# Reading a minibinder interface on GspG

An aspartate in a loop of GspG, a type II secretion system protein from Pseudomonadota, places a negative charge beside a patch of leucine, isoleucine, phenylalanine and proline. We follow a 70-residue helical minibinder as it is edited against this site. The structures are computed, and every effect on binding is a judgment drawn from a model's assessment of the interface, with nothing measured.

Target sequence: MARPPPPAAPPHRPAPALIVPNVIGRADDARATAARTDVNNLMQALKLYRLDNQRYPTADQGLQALLTRPTAGPAAPNWKPYVEKLPSDPWGKPYQYLNPGIKGEIDVFSLGADGQPGGEGNNADIGSWQ

Starting binder: GEESEEEKKARRERILKELRARLAKAKGLPKKRKALEKRIENEKDPDKLLLFGQVEVNRFVAAVRAAAAQ

Predicted starting complex, target first:
């Protein structure tokens, strides 16, 4: 018989029965929070870019288009500075920008600690779709 | 809805074509470019190709530009 659908997400999920102290979890929570803030700020800048210039930056123009007027690809006729600087994620890596996005029209995200897309578990991407 | 195998294959080909076009435009680092071209050709899952491929091509393009700025 087909298995039932998964239950609605409860307020907490079962955790592995591990005795490892959660010290690293607290540091990762702070980094995830910082990455969330940066992703939100970059998304706001990108939405303003699109409003002014009728399209998001291309993948090759990238997030750099928020800092400097693009000189290649589609023109940004009403360009203005959207950010003062491009932040690195809390692991010292660049934020990723996809156009087209996988989750949205565009995506902005941090790859997390392992620096790999679609990471497992606690290395999961921190992204604009959230 | 569920995507047919034919639709997945077509979507993969569109993604691959765009990634190859971006790689061709980025002049430099020919060993890294060839290795990346092989890696994206080997990824048959269009969802993984779109995510992994765009991330790696973005990184490659950035590396080419950094090398050219020196």
């Amino acid at each position: 018989m087909a298995r039932p659908p998964p239950p609605a997400a409860p307020p907490h999920r079962p955790a592995p029965a591990l005795i490892v102290p959660n010290v690293i979890g607290r540091a990762d929570d702070a980094r995830a929070t910082a990455a969330r803030t940066d992703v939100n700020n970059l998304m706001q800048a990108l939405k303003l870019y699109r409003l002014d210039n009728q399209r998001y930056p291309t993948a090759d123009q990238g997030l750099q288009a928020l800092l400097t007027r693009p000189t290649a690809g589609p023109a940004a006729p009403n360009w203005k500075p959207y950010v003062e600087k491009l932040p690195s994620d809390p692991w010292g890596k660049p934020y990723q920008y996809l156009n087209p996005g996988i989750k949205g029209e565009i995506d902005v995200f941090s790859l997390g600690a392992d620096g790999q897309p679609g990471g497992e578990g606690n290395n999961a991407d921190i992204g604009s779709w959230q | 809805g569920e995507e047919s195998e034919e639709e997945k294959k077509a979507r993969r080909e569109r993604i691959l074509k765009e990634l190859r076009a971006r790689l061709a435009k980025a002049k430099g680092l020919p060993k890294k470019r060839k290795a990346l071209e092989k890696r994206i050709e080997n990824e048959k899952d269009p969802d993984k190709l779109l995510l992994f491929g765009q991330v790696e091509v973005n990184r490659f393009v950035a590396a080419v530009r950094a090398a050219a700025a020196q």

At the start, the binder's first helix sets R22 against target A59 and D60, forming a salt bridge with the aspartate. On its third helix, L50 and L51 meet target I102, while L51, F52 and V55 gather around target P117. Binder Q54, N58, R59 and R65 hydrogen-bond to the target backbone at P100, Y97, G115 and D60, respectively.

Each step edits the template, meaning the best design so far. All replacements are in the binder.

## 1. K25->F

What happens when a lysine on the first helix becomes phenylalanine? The variant is a much poorer predicted binder, and the template stays. K25 only grazes target D60, yet with F25 the binder cannot be placed reliably. Losing a positive charge near the aspartate may matter more than the light contact suggests.

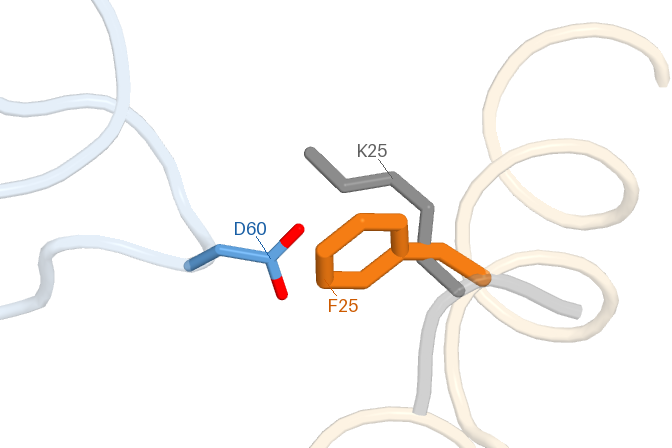
K25->F beside target D60, with the old side chain gray, the new one orange and target residues blue. Dashes in these pictures mark polar contacts in a single prediction; a bond that most other predictions lack is treated as absent in the text.

## 2. V55->N

How does asparagine fare in place of a valine on the third helix? It is predicted to bind far worse. V55 rests against target P117, whereas N55 leaves the docking uncertain. A polar amide probably pays a price for leaving water to face a nonpolar ring.

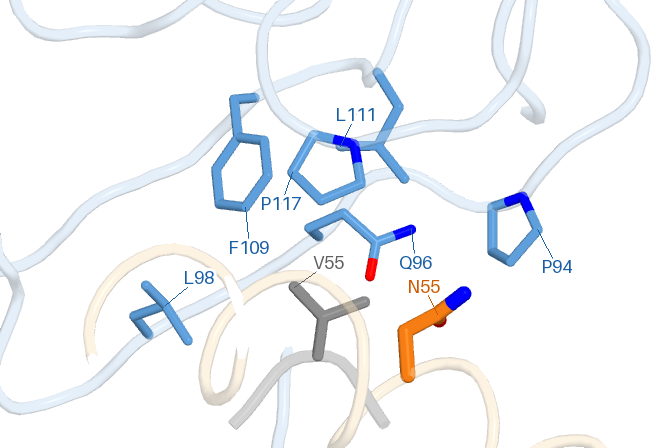
V55->N among target Q96, L98, F109 and P117.

## 3. K25->E

What does reversing the charge at position 25 do? K25->E is expected to hurt badly. The lysine's faint contact with target D60 gives way to an ill-defined complex. Glutamate may repel the aspartate, though loss of the positive charge would account for both this result and the phenylalanine one.

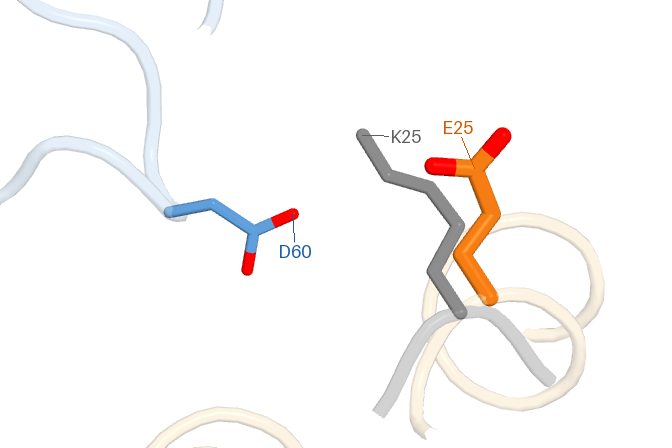
K25->E beside target D60.

## 4. V61->L

Does one extra carbon on the third helix matter? V61->L is predicted to be strongly deleterious. The valine just brushes target D60, and the leucine variant has no dependable placement. Crowding is possible, but so slight a contact does not explain the outcome.

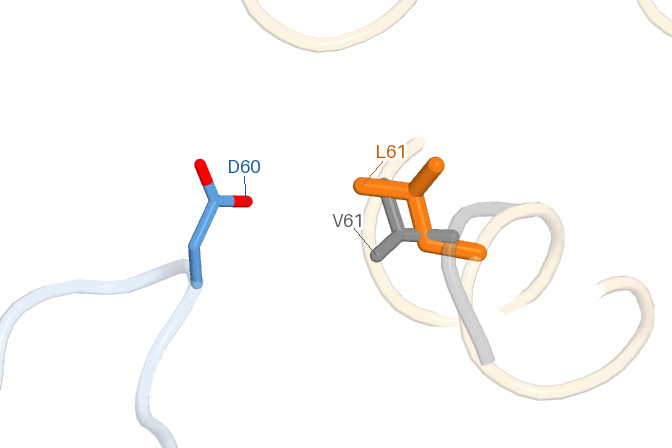
V61->L near target D60.

## 5. R22->K and V55->S

What if arginine becomes lysine while valine becomes serine? The pair is predicted to destabilize the complex greatly. In the template, R22 pairs with target D60 and V55 touches target P117; afterward, no arrangement is convincing. Lysine keeps the charge but lacks arginine's forked hydrogen-bonding group, and serine gives up nonpolar surface. Either could be responsible.

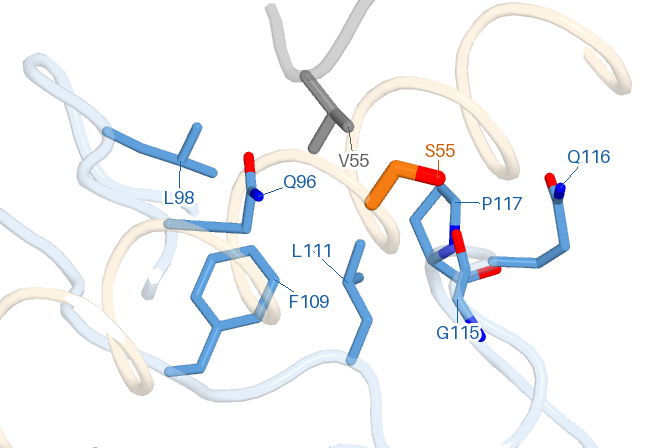
V55->S, overlaid on the template's pose, with target L98, F109 and P117.

## 6. Q54->S

How does the binder respond to a shorter polar residue at position 54? With Q54->S, it is predicted to bind much worse. Glutamine lies against target L98 and hydrogen-bonds to the backbone of P100. Serine is probably too short to do both, and the variant's position on the target is unresolved.

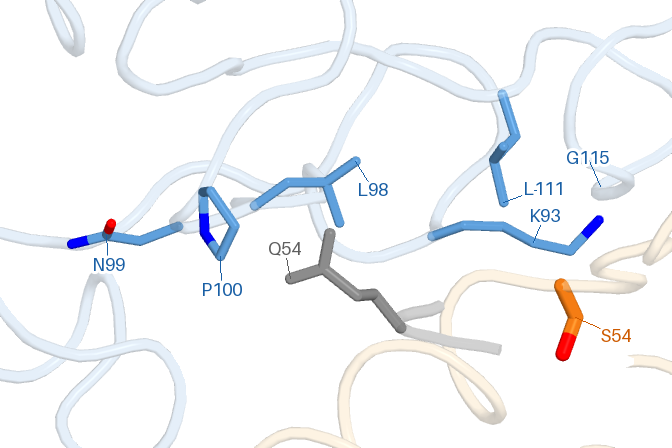
Q54->S, overlaid on the template's pose, with target L98, N99 and P100.

## 7. L50->W and L51->F

What comes of making two neighboring leucines aromatic? The result is a far poorer predicted binder. Both leucines contact target I102, and L51 also meets P117, but with the rings no trustworthy fit emerges. Since the replacements remain hydrophobic, size or shape is the likelier problem, at either position or both.

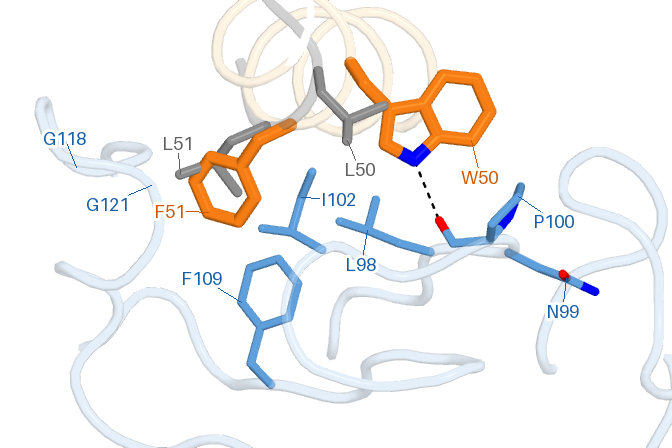
L50->W and L51->F with target L98, P100, I102 and F109.

## 8. E37->L and Q54->R

What follows from a leucine on the second helix and an arginine on the third? Together they are predicted to be beneficial, and this variant becomes the template. Position 37 has no lasting contact with the target before or after. R54 preserves glutamine's contact with target L98 and its hydrogen bond to the P100 backbone, as suits a long side chain tipped with donors.

Around target D60, binder K25 gains a salt bridge and V61 settles against the aspartate, while R22 loses its close packing there. Neither replacement is tested alone, so the gain belongs to the pair.

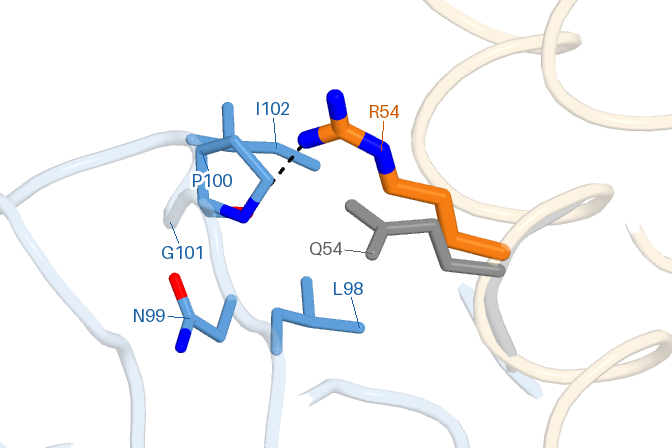
Q54->R with target L98, P100 and I102.

## 9. V55->L

And if valine 55 grows into leucine? V55->L is predicted to stabilize the complex greatly and is carried forward. Where valine leans on target P117, leucine reaches Q96, L98 and F109 on the target's strands. The longer side chain likely buries more nonpolar surface. The same chemical change has the opposite predicted effect at position 61, where the target offers an aspartate.

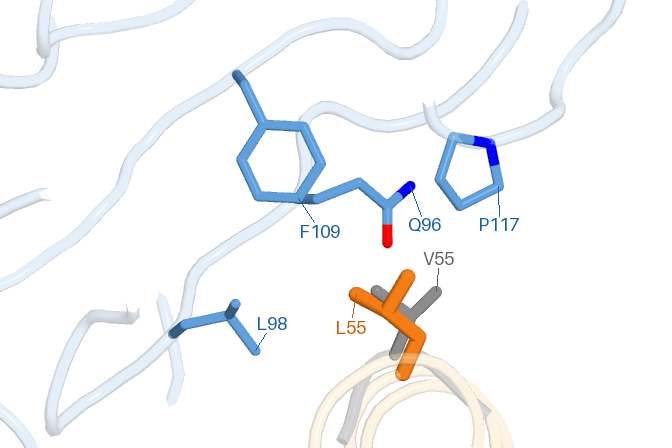
V55->L with target Q96, L98, F109 and P117.

## 10. R22->K and V61->R

How does lysine at 22 combine with arginine at 61? The combination is expected to hurt severely. In the current template, both R22 and V61 sit against target D60, with R22 making a salt bridge. The variant docks in no clear way, suggesting that more positive charge near the aspartate cannot make up for altered geometry.

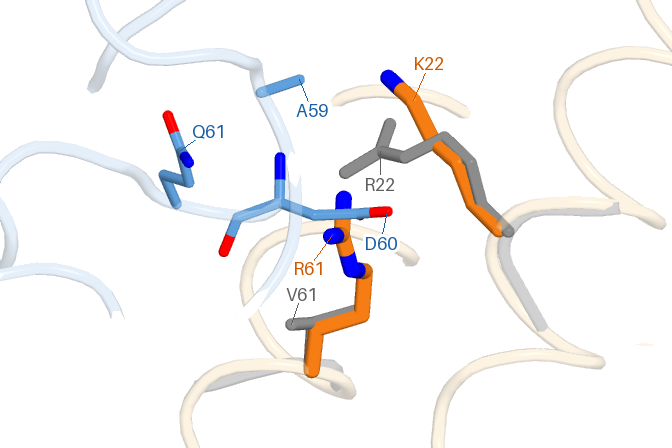
R22->K and V61->R, overlaid on the template's pose, with target A59, D60 and Q61.

## 11. K17->Q

What is the effect of removing a charge earlier in the first helix? K17->Q is predicted to be roughly neutral, and the template keeps its lysine. Neither residue engages the target steadily, which probably explains the contrast with K25.

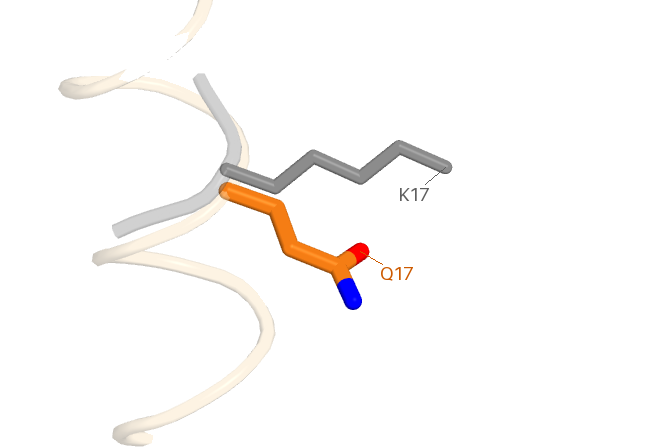
K17->Q, with no target residue near enough to draw.

## 12. L55->S

Where does serine at position 55 lead when it is the only replacement? It gives a much poorer predicted binder. Leucine's fit against target Q96, L98 and F109 gives way to an uncertain placement. A small hydroxyl-bearing side chain presumably leaves that patch uncovered.

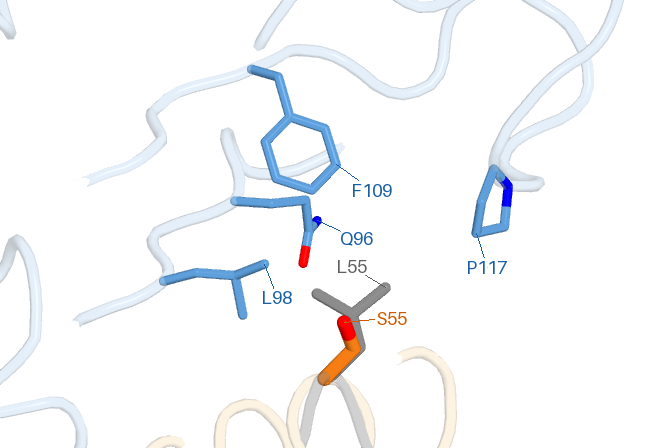
L55->S, overlaid on the template's pose, with target Q96, L98, F109 and P117.

## 13. R54->Y and V61->R

What about tyrosine at 54 alongside arginine at 61? This variant is predicted to bind worse and is set aside. The binder docks differently: position 54 leaves target L98 and the P100 backbone for L111. Position 61 leaves target D60, hydrogen-bonds to the A113 backbone and lies against D114 and G115. The new contacts apparently do not repay those lost, though the roles of the two replacements cannot be separated.

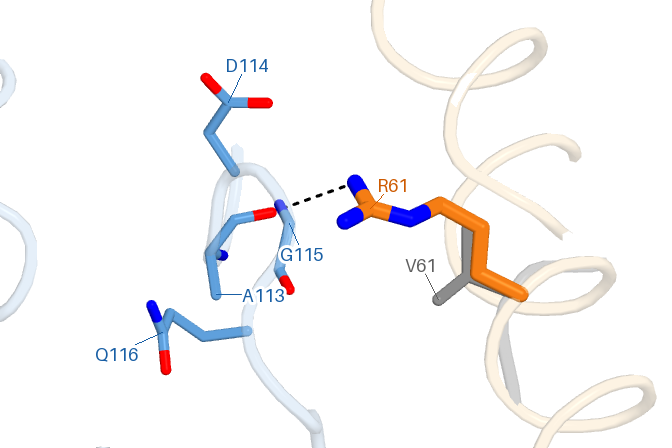
V61->R with target A113, D114, G115 and Q116, the template overlaid on the variant's pose.

## 14. L55->K

How does lysine compare with leucine at position 55? It is predicted to be highly deleterious. Leucine nestles against target Q96, L98 and F109, while the lysine variant has no well-supported orientation. Lysine has ample length, but its charged tip is probably costly to bury here.

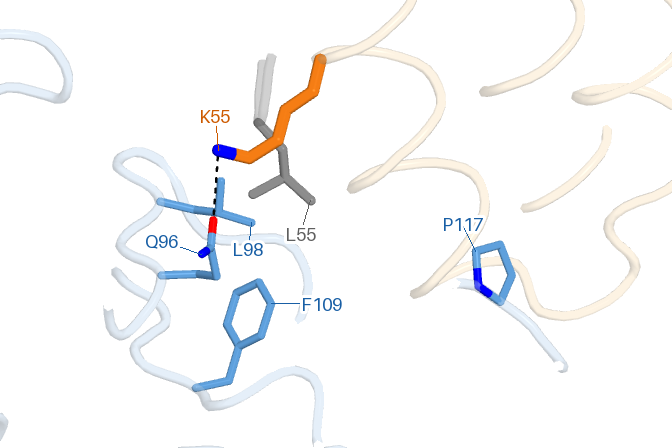
L55->K with target Q96, L98, F109 and P117.

## 15. L55->R

What does arginine do in the same place? L55->R is also predicted to bind far worse, with no credible complex to replace leucine's fit on the target's strands. Asparagine, serine, lysine and arginine differ widely in size, so polarity seems to be their shared liability at this position.

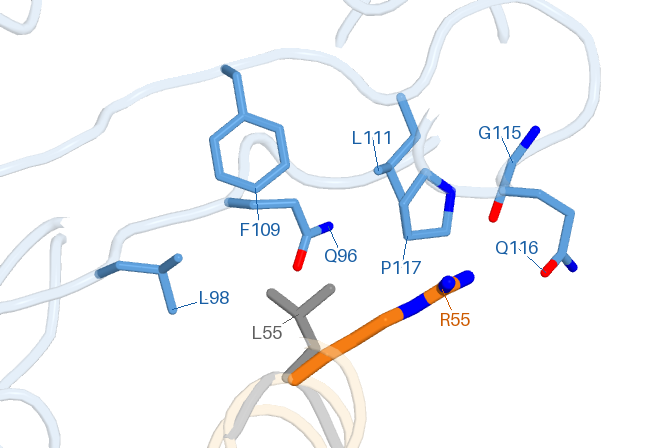
L55->R, overlaid on the template's pose, with target Q96, L98, F109 and P117.

## 16. F52->H

What happens when one ring on the third helix is traded for another? F52->H is expected to help, and it joins the template. Histidine lies against target P117 just as phenylalanine does. A smaller, more polar ring might suit a partly exposed spot, but the contacts alone do not explain the gain.

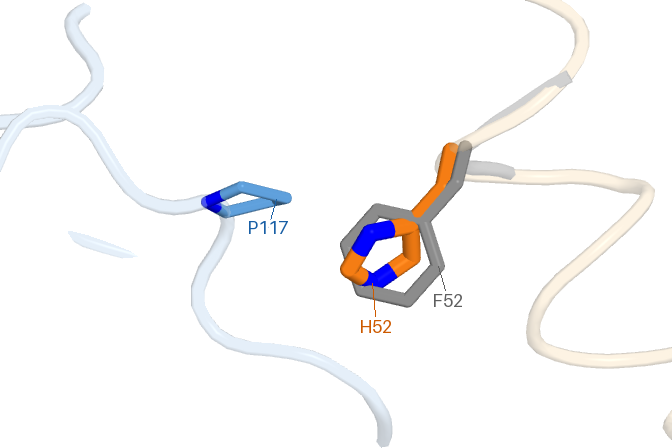
F52->H beside target P117.

## 17. R22->T

How does threonine serve in place of the first helix's R22? It is predicted to destabilize the complex severely, so arginine stays. R22 presses against target D60 and forms a salt bridge with it, whereas T22 leaves the binding mode in doubt. Short and uncharged, threonine cannot supply that ion pair, which is the likely cause.

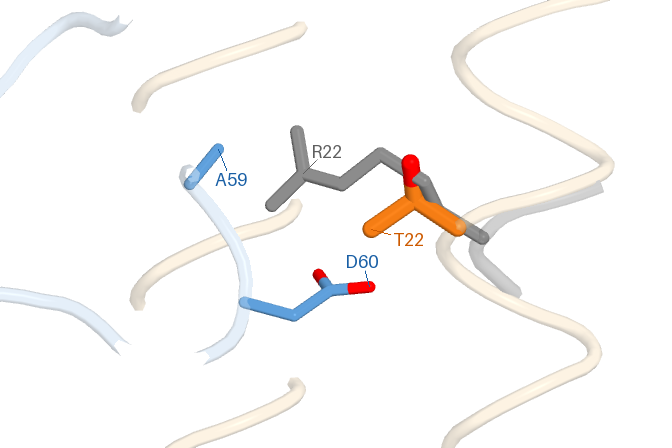
R22->T, overlaid on the template's pose, with target A59 and D60.

## What GspG asks of a binder

The best design is the template from step 16, carrying E37->L, F52->H, Q54->R and V55->L. It is a far better predicted binder than the start, and its interface is modelled with confidence.

Final binder: GEESEEEKKARRERILKELRARLAKAKGLPKKRKALLKRIENEKDPDKLLLHGRLEVNRFVAAVRAAAAQ

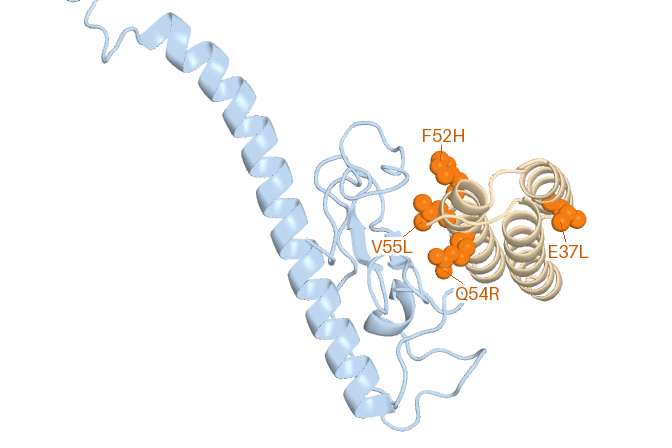
The final complex, with the target pale blue, the binder pale orange and side chains that differ from the start as orange spheres.

The predictions favor a third helix with leucine at 55, covering target Q96, L98, F109 and, in the final model, P117. Beside it, they favor leucines at 50 and 51 against target I102 and histidine at 52 against target P117. Position 54 appears to need a long hydrogen-bond donor, such as arginine or glutamine, that can lie along target L98 and reach the P100 backbone. Binder N58 and R65 keep their bonds to the target backbone at Y97 and D60, though alternatives are untested.

Around target D60, the predictions favor arginine at binder position 22, lysine at 25 and a compact valine at 61. They disfavor polar or charged residues at 55, serine at 54, paired aromatics at 50 and 51, and loss of the positive charge at 22 or 25.